The starting design is a nanobody that sits against the strands of a META domain-containing protein from Dyadobacter, touching it with all three CDR loops. Every structure and binding outcome here is computed, and none has been checked by experiment.

Target sequence: MLTLALANLSCRQEASLQRDLELTGSWKLESIVEDNVQMPATNNQLVTSMVFKDKGELEARTASNFISGYYETGQQNTMQIAGGGTQRTETAWGERFINALPAIDHYELKPDRLILYYQNTNQLIFSRMIQ

Starting nanobody: QVQLVETGGGLVQTGGSLRLSCKASGRTGGIWAMGWFRQAPGKERDFVAKIEWIDGTTTYADSVKGRFTISRDNASNMVYLLMNNLKPEDTAVYYCAAIRWSMGDSVSPEDYDYWGQGTQVTVSS

Residues are numbered sequentially along each chain, not by an antibody scheme. In CDR3, Arg100 and Ser102 pair backbone to backbone with target Gly83, and Gly104 with target Gly85, while the binder's Trp101 and Met103 cover a largely nonpolar patch. In CDR1, Arg27 hydrogen-bonds to target Gln80, and Trp32 lies over target Ser68, Gly69, Gly83 and Gly84. Ile54 of CDR2 rests against target Glu57, Gly69 and Tyr70. Each mutant is made from, and compared with, the incumbent, meaning the best design so far.

## Mutant 1

Problem: Is p.Ile54Leu, in CDR2, likely to harm binding?

Solution: No, it is predicted to be neutral, and the starting design remains the incumbent. Leucine keeps isoleucine's contact with target Tyr70 but gives up Glu57 and Gly69, which suggests that those side contacts contribute little.

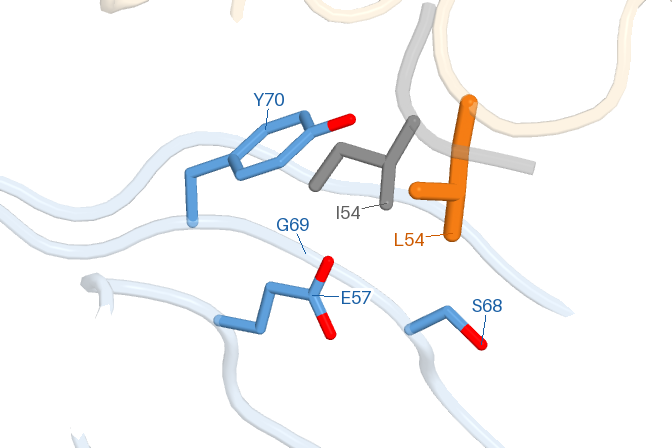
The p.Ile54Leu site, with the old side chain in gray, the new one in orange, and target Glu57, Ser68, Gly69 and Tyr70 in blue. The close-ups each come from a single predicted structure, whose polar contacts are dashed; the text counts only contacts that most of the models share.

## Mutant 2

Problem: With p.Arg100Gln, in CDR3, is binding tightened or loosened?

Solution: Tightened, according to the prediction, and this mutant becomes the incumbent. Like arginine, glutamine hydrogen-bonds to the backbone of target Ile81 and Pro102, touches Ala82 and pairs with Gly83. Binder Trp101 gains target Ile98, while binder Ile54 loses target Gly69. A shorter, neutral side chain may make the same bonds at less cost in flexibility and buried charge.

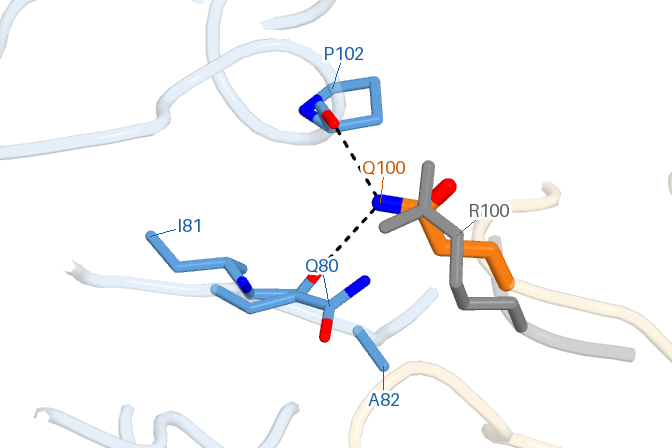
The p.Arg100Gln site with target Gln80, Ile81, Ala82 and Pro102.

## Mutant 3

Problem: Say whether p.Met103Tyr, in CDR3, leaves the nanobody binding the target better or worse than the incumbent.

Solution: Far worse, as modelled, so Met103 stays. Methionine fits against target Ile67, Gly84, Gly85 and Ile98. Tyrosine leaves all of these and engages only Gln87. Binder Gly104 also loses its backbone bond to target Gly85, which pairs with binder Ser102 instead. The rigid ring apparently cannot settle where the flexible chain does.

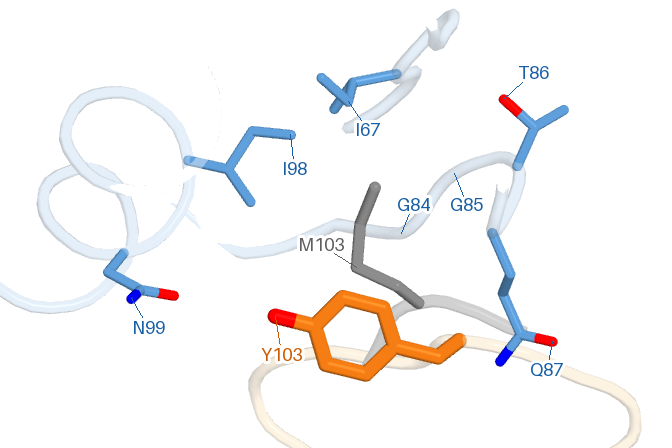
The p.Met103Tyr site with target residues including Ile67, Gly84, Gly85, Gln87 and Ile98.

## Mutant 4

Problem: Is p.Gly30Met, in CDR1, likely to be harmful to binding?

Solution: No, the computed effect is beneficial, and Met30 joins Gln100 in the incumbent. Glycine only grazes target Gln80 and Ala82, whereas methionine reaches across Tyr70, Glu72, Gln80, Ile81 and Ala82. The gain plausibly comes from covering strand surface that glycine, lacking a side chain, leaves open.

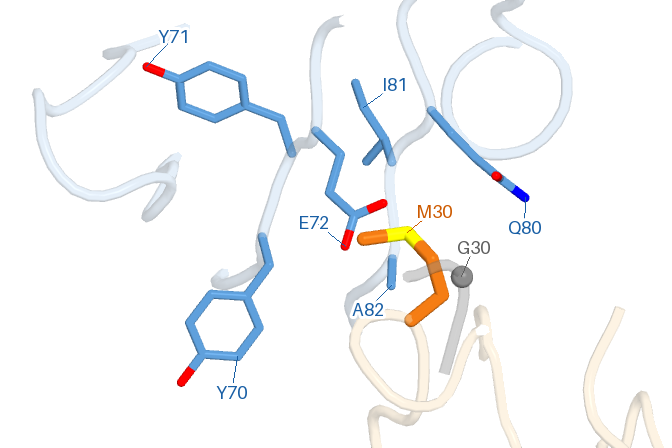
The p.Gly30Met site with target Tyr70 to Glu72 and Gln80 to Ala82.

## Mutant 5

Problem: Does p.Gln100Leu tighten or loosen binding?

Solution: It loosens predicted binding greatly, and Gln100 is kept. Backbone pairing with target Gly83 survives, but leucine cannot make the side-chain hydrogen bond to Ile81 and also loses Ala82. Next door, binder Trp101 parts from target Ile81 and Ile98. Since arginine and glutamine both fare better, the position seems to need a hydrogen-bond donor.

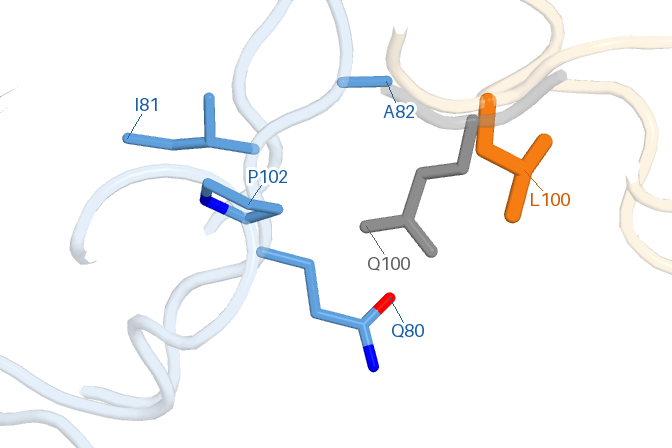
The p.Gln100Leu site with target Gln80, Ile81, Ala82 and Pro102.

## Mutant 6

Problem: With Met30 and Gln100 in place, say whether p.Ile54Leu leaves the nanobody holding the target better or worse.

Solution: Neither; predicted binding is about equal, and the incumbent stands. Here isoleucine touches only target Tyr70. Leucine does likewise and adds a hydrogen bond to it from its own backbone, with no evident benefit.

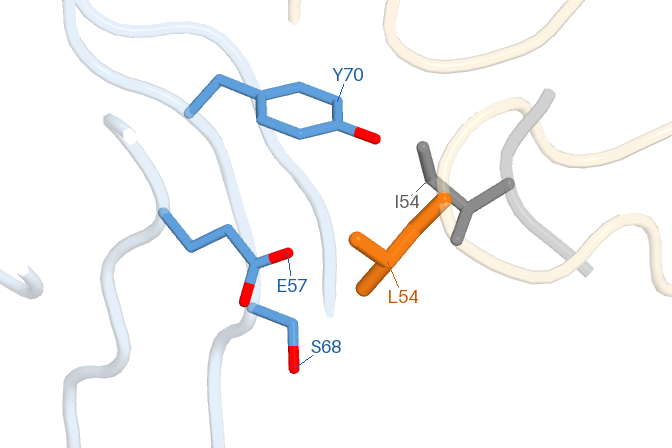
The p.Ile54Leu site with target Glu57, Ser68 and Tyr70.

## Mutant 7

Problem: Is p.Ser102Tyr, in CDR3, likely to hurt binding?

Solution: Yes, it is expected to be harmful, so Ser102 stays. Both residues pair with target Gly83 through the backbone, and the contacts do not explain the loss. One possibility is that this closely paired stretch of loop prefers a small side chain.

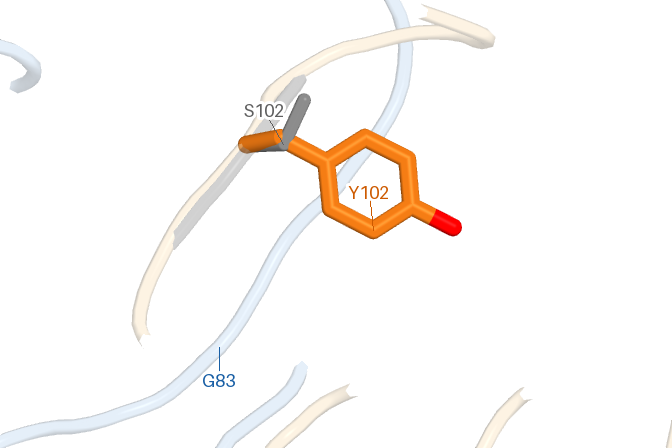
The p.Ser102Tyr site with target Gly83.

## Mutant 8

Problem: With p.Trp53Leu, in CDR2, is the hold on the target tightened or loosened?

Solution: Tightened, in the model, and Leu53 enters the incumbent. Tryptophan has no consistent target contact and leucine merely brushes target Tyr70, so the effect is probably indirect, with less bulk letting neighbors settle. Binder Met30 gains target Tyr71, and the backbone of binder Ile54 bonds to target Tyr70. Binder Trp32 trades its packing against target Ser68 and Gly69 for a hydrogen bond to the Ser68 backbone, while binder Trp101 loses target Ile98.

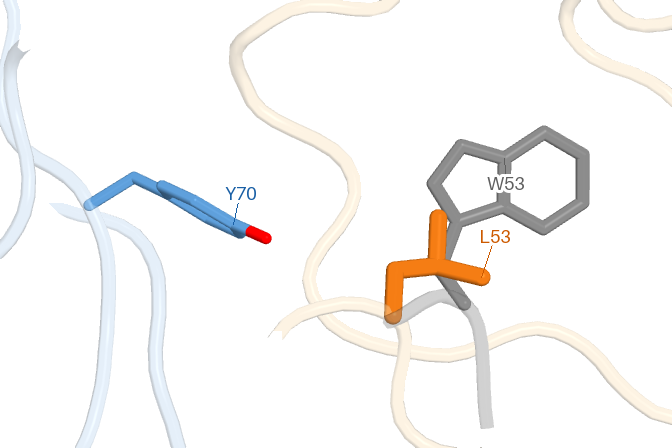
The p.Trp53Leu site with target Tyr70.

## Mutant 9

Problem: Decide whether p.Ile54Leu, next to the binder's new Leu53, leaves the nanobody binding the target better or worse than the incumbent.

Solution: Neither; computed binding is much the same, and Ile54 remains. Leucine preserves the contacts with target Glu57 and Tyr70, including the hydrogen bond, and loses only Gly69. Where the side chain branches seems unimportant.

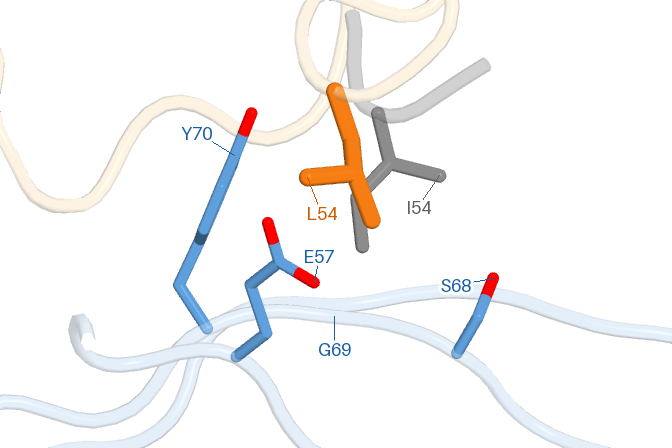
The p.Ile54Leu site with target Glu57, Ser68, Gly69 and Tyr70.

## Mutant 10

Problem: Is p.Ser102Thr likely to harm binding?

Solution: Yes, harm is predicted, and the substitution is dropped. Threonine keeps the backbone bond with target Gly83 and adds one with Gly85. However, binder Met103 loses target Gly84, and binder Trp32 loses target Ala82 and its bond to Ser68, returning to its earlier packing. Branching so near the backbone may shift the loop.

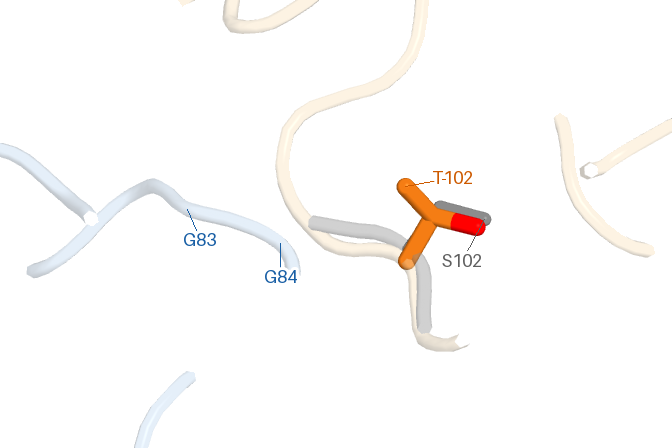
The p.Ser102Thr site with target Gly83 and Gly84.

## Mutant 11

Problem: With p.Asp111Glu, in CDR3, is binding tightened or loosened?

Solution: Loosened, by the prediction, so Asp111 stays. Neither residue has a lasting contact with the target. Elsewhere, binder Trp32 and Ile54 lose their hydrogen bonds and binder Trp101 loses target Ile81, although binder Gln100 regains a bond to target Pro102. The longer side chain may disturb the nanobody's own loops, but the cause is uncertain.

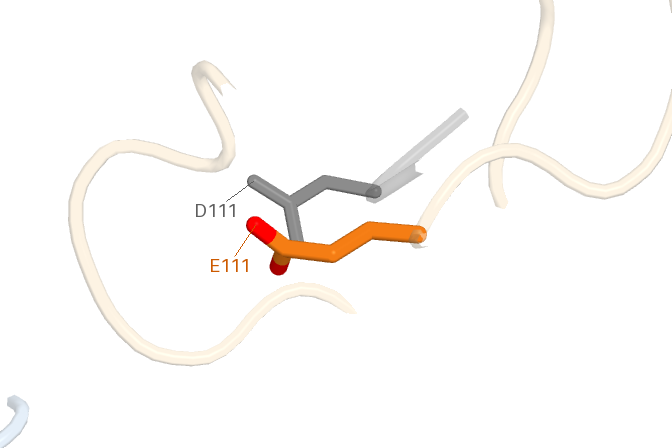
The p.Asp111Glu site, with no target residue near enough to draw.

## Mutant 12

Problem: Say whether p.Ile54Lys leaves the nanobody gripping the target better or worse than the incumbent.

Solution: Neither; the two are modelled as about equal, and the incumbent is unchanged. Lysine still touches target Tyr70 and gains a hydrogen bond to Ser68, but loses Glu57, Gly69 and the bond to Tyr70. Binder Trp32 exchanges its hydrogen bond and its contact with target Ala82 for packing along target Ser68 to Tyr70. These changes appear to balance.

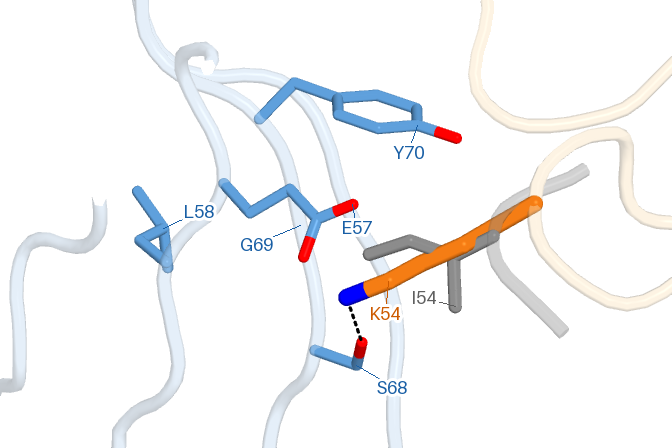
The p.Ile54Lys site with target Glu57, Leu58, Ser68, Gly69 and Tyr70.

## Mutant 13

Problem: Is p.Trp32Leu, in CDR1, likely to damage binding?

Solution: Yes, the predicted damage is large, and Trp32 is retained. Leucine keeps target Ala82 and Gly83 and picks up Tyr70, but loses Gly84 and the bond to the Ser68 backbone. Binder Ile54 also loses its hydrogen bond. Glycine-rich strands expose their backbone, which a broad, flat indole probably covers much better than leucine can.

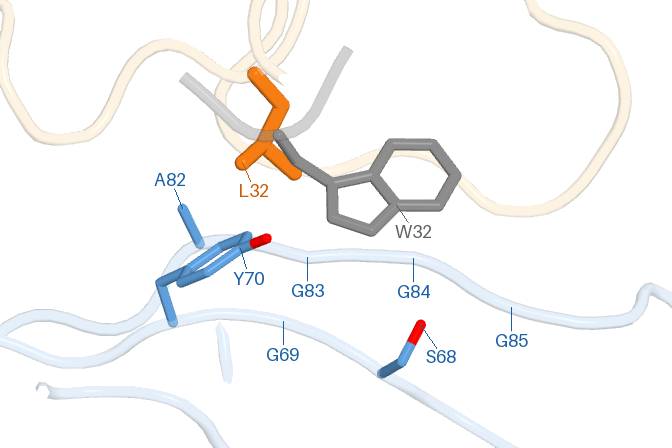
The p.Trp32Leu site with target Ser68 to Tyr70 and Ala82 to Gly85.

## Mutant 14

Problem: Does p.Gly29Asn, in CDR1, tighten or loosen binding?

Solution: Seemingly neither, as computed, so Gly29 stays. Glycine skims target Tyr70 and Glu72. Asparagine hydrogen-bonds to Glu72, but binder Met30 loses contact with that same residue, so one interaction may simply replace another.

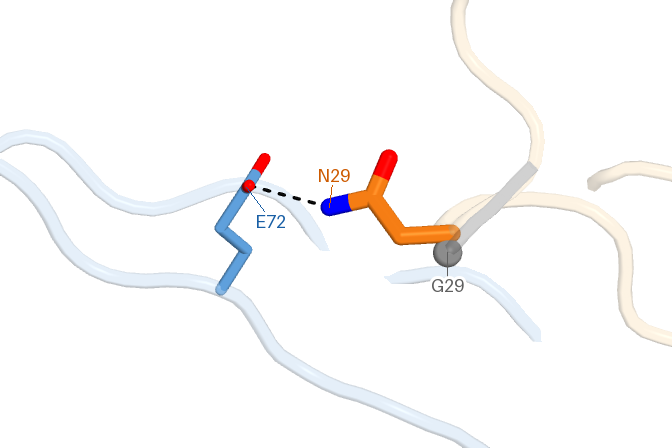
The p.Gly29Asn site with target Glu72.

## Mutant 15

Problem: Does the nanobody bind better or worse with p.Ile54Gly?

Solution: Neither; expected binding is about level, and the incumbent keeps Ile54. Glycine gives up the packing against target Glu57, Gly69 and Tyr70, yet its backbone still bonds to Tyr70. Binder Trp32 rearranges as it does with p.Ile54Lys, perhaps compensating. The side chain at binder position 54 looks dispensable.

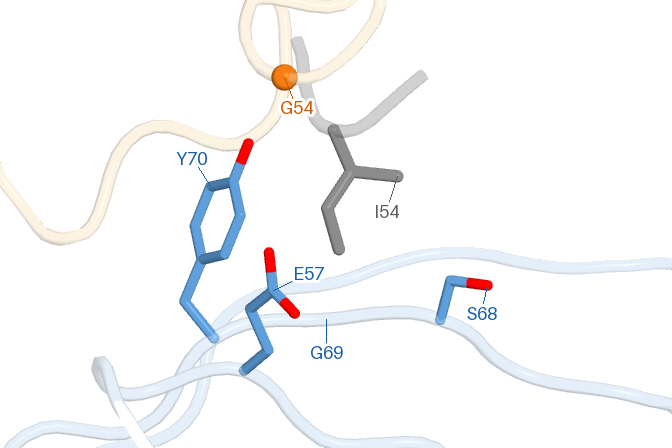
The p.Ile54Gly site with target Glu57, Ser68, Gly69 and Tyr70.

## Mutant 16

Problem: Is p.Met30Tyr likely to be harmful to binding?

Solution: Yes, severely so in the prediction, and Met30 is kept. Methionine spans target Tyr70 to Glu72 and Gln80 to Ala82. Tyrosine holds only Gln80, albeit with a hydrogen bond, and binder Arg27 loses its salt bridge to target Glu72. Taken with glycine's result, this suggests a site that rewards filling, provided the side chain can conform to it.

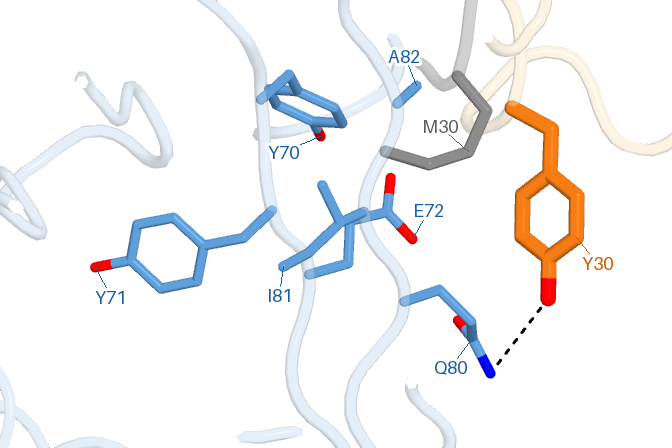
The p.Met30Tyr site with target Tyr70 to Glu72 and Gln80 to Ala82.

## Mutant 17

Problem: Now that the incumbent carries Leu53, does p.Ser102Tyr tighten or loosen binding?

Solution: It loosens modelled binding greatly, and the incumbent stands. Pairing with target Gly83 persists, but the contacts that arrive with Leu53 vanish: binder Met30 leaves target Tyr71, and binder Trp32 and Ile54 lose their bonds to target Ser68 and Tyr70. That may be why tyrosine costs more here than in Mutant 7.

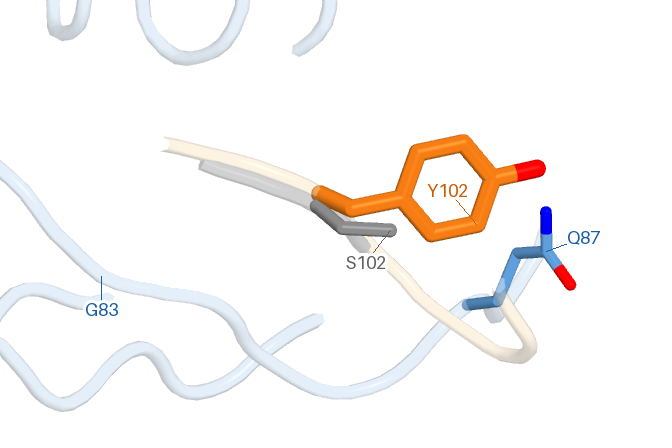
The p.Ser102Tyr site with target Gly83 and Gln87.

## What the target wants

The best design overall is p.Gly30Met/p.Trp53Leu/p.Arg100Gln. It is predicted to bind far better than the starting design, with moderate confidence in the modelled interface.

Final nanobody: QVQLVETGGGLVQTGGSLRLSCKASGRTGMIWAMGWFRQAPGKERDFVAKIELIDGTTTYADSVKGRFTISRDNASNMVYLLMNNLKPEDTAVYYCAAIQWSMGDSVSPEDYDYWGQGTQVTVSS

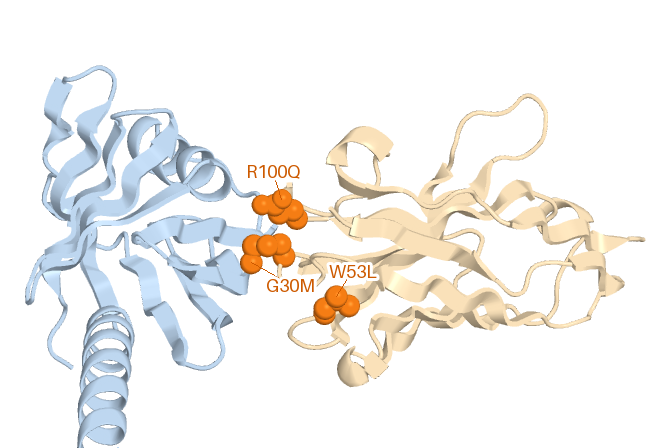
The whole final complex, with the target in pale blue, the binder in pale orange and the side chains that differ from the start as orange spheres.

The predictions favor a CDR3 whose backbone pairs with target Gly83 and Gly85. Along that loop they favor a hydrogen-bond donor at position 100, with glutamine ahead of arginine, a small unbranched serine at 102, and a flexible methionine at 103 to reach target Ile67 and Ile98. Binder Trp101 makes broad nonpolar contact and binder Arg27 engages target Glu72 and Gln80, though neither is tested by substitution.

In CDR1, the models prefer methionine at 30 to bridge the target strands and tryptophan at 32 to cover their glycine-rich face. In CDR2, leucine outdoes tryptophan at 53, while 54 accepts leucine, lysine or glycine without clear gain or loss.

The predictions argue against giving the binder tyrosine at 30, 102 or 103, or leucine at 32 or 100, and even against the conservative choices of threonine at 102 and glutamate at 111. They favor close fit to the target's strands with the existing backbone pairing intact, and an added hydrogen bond does not by itself promise improvement.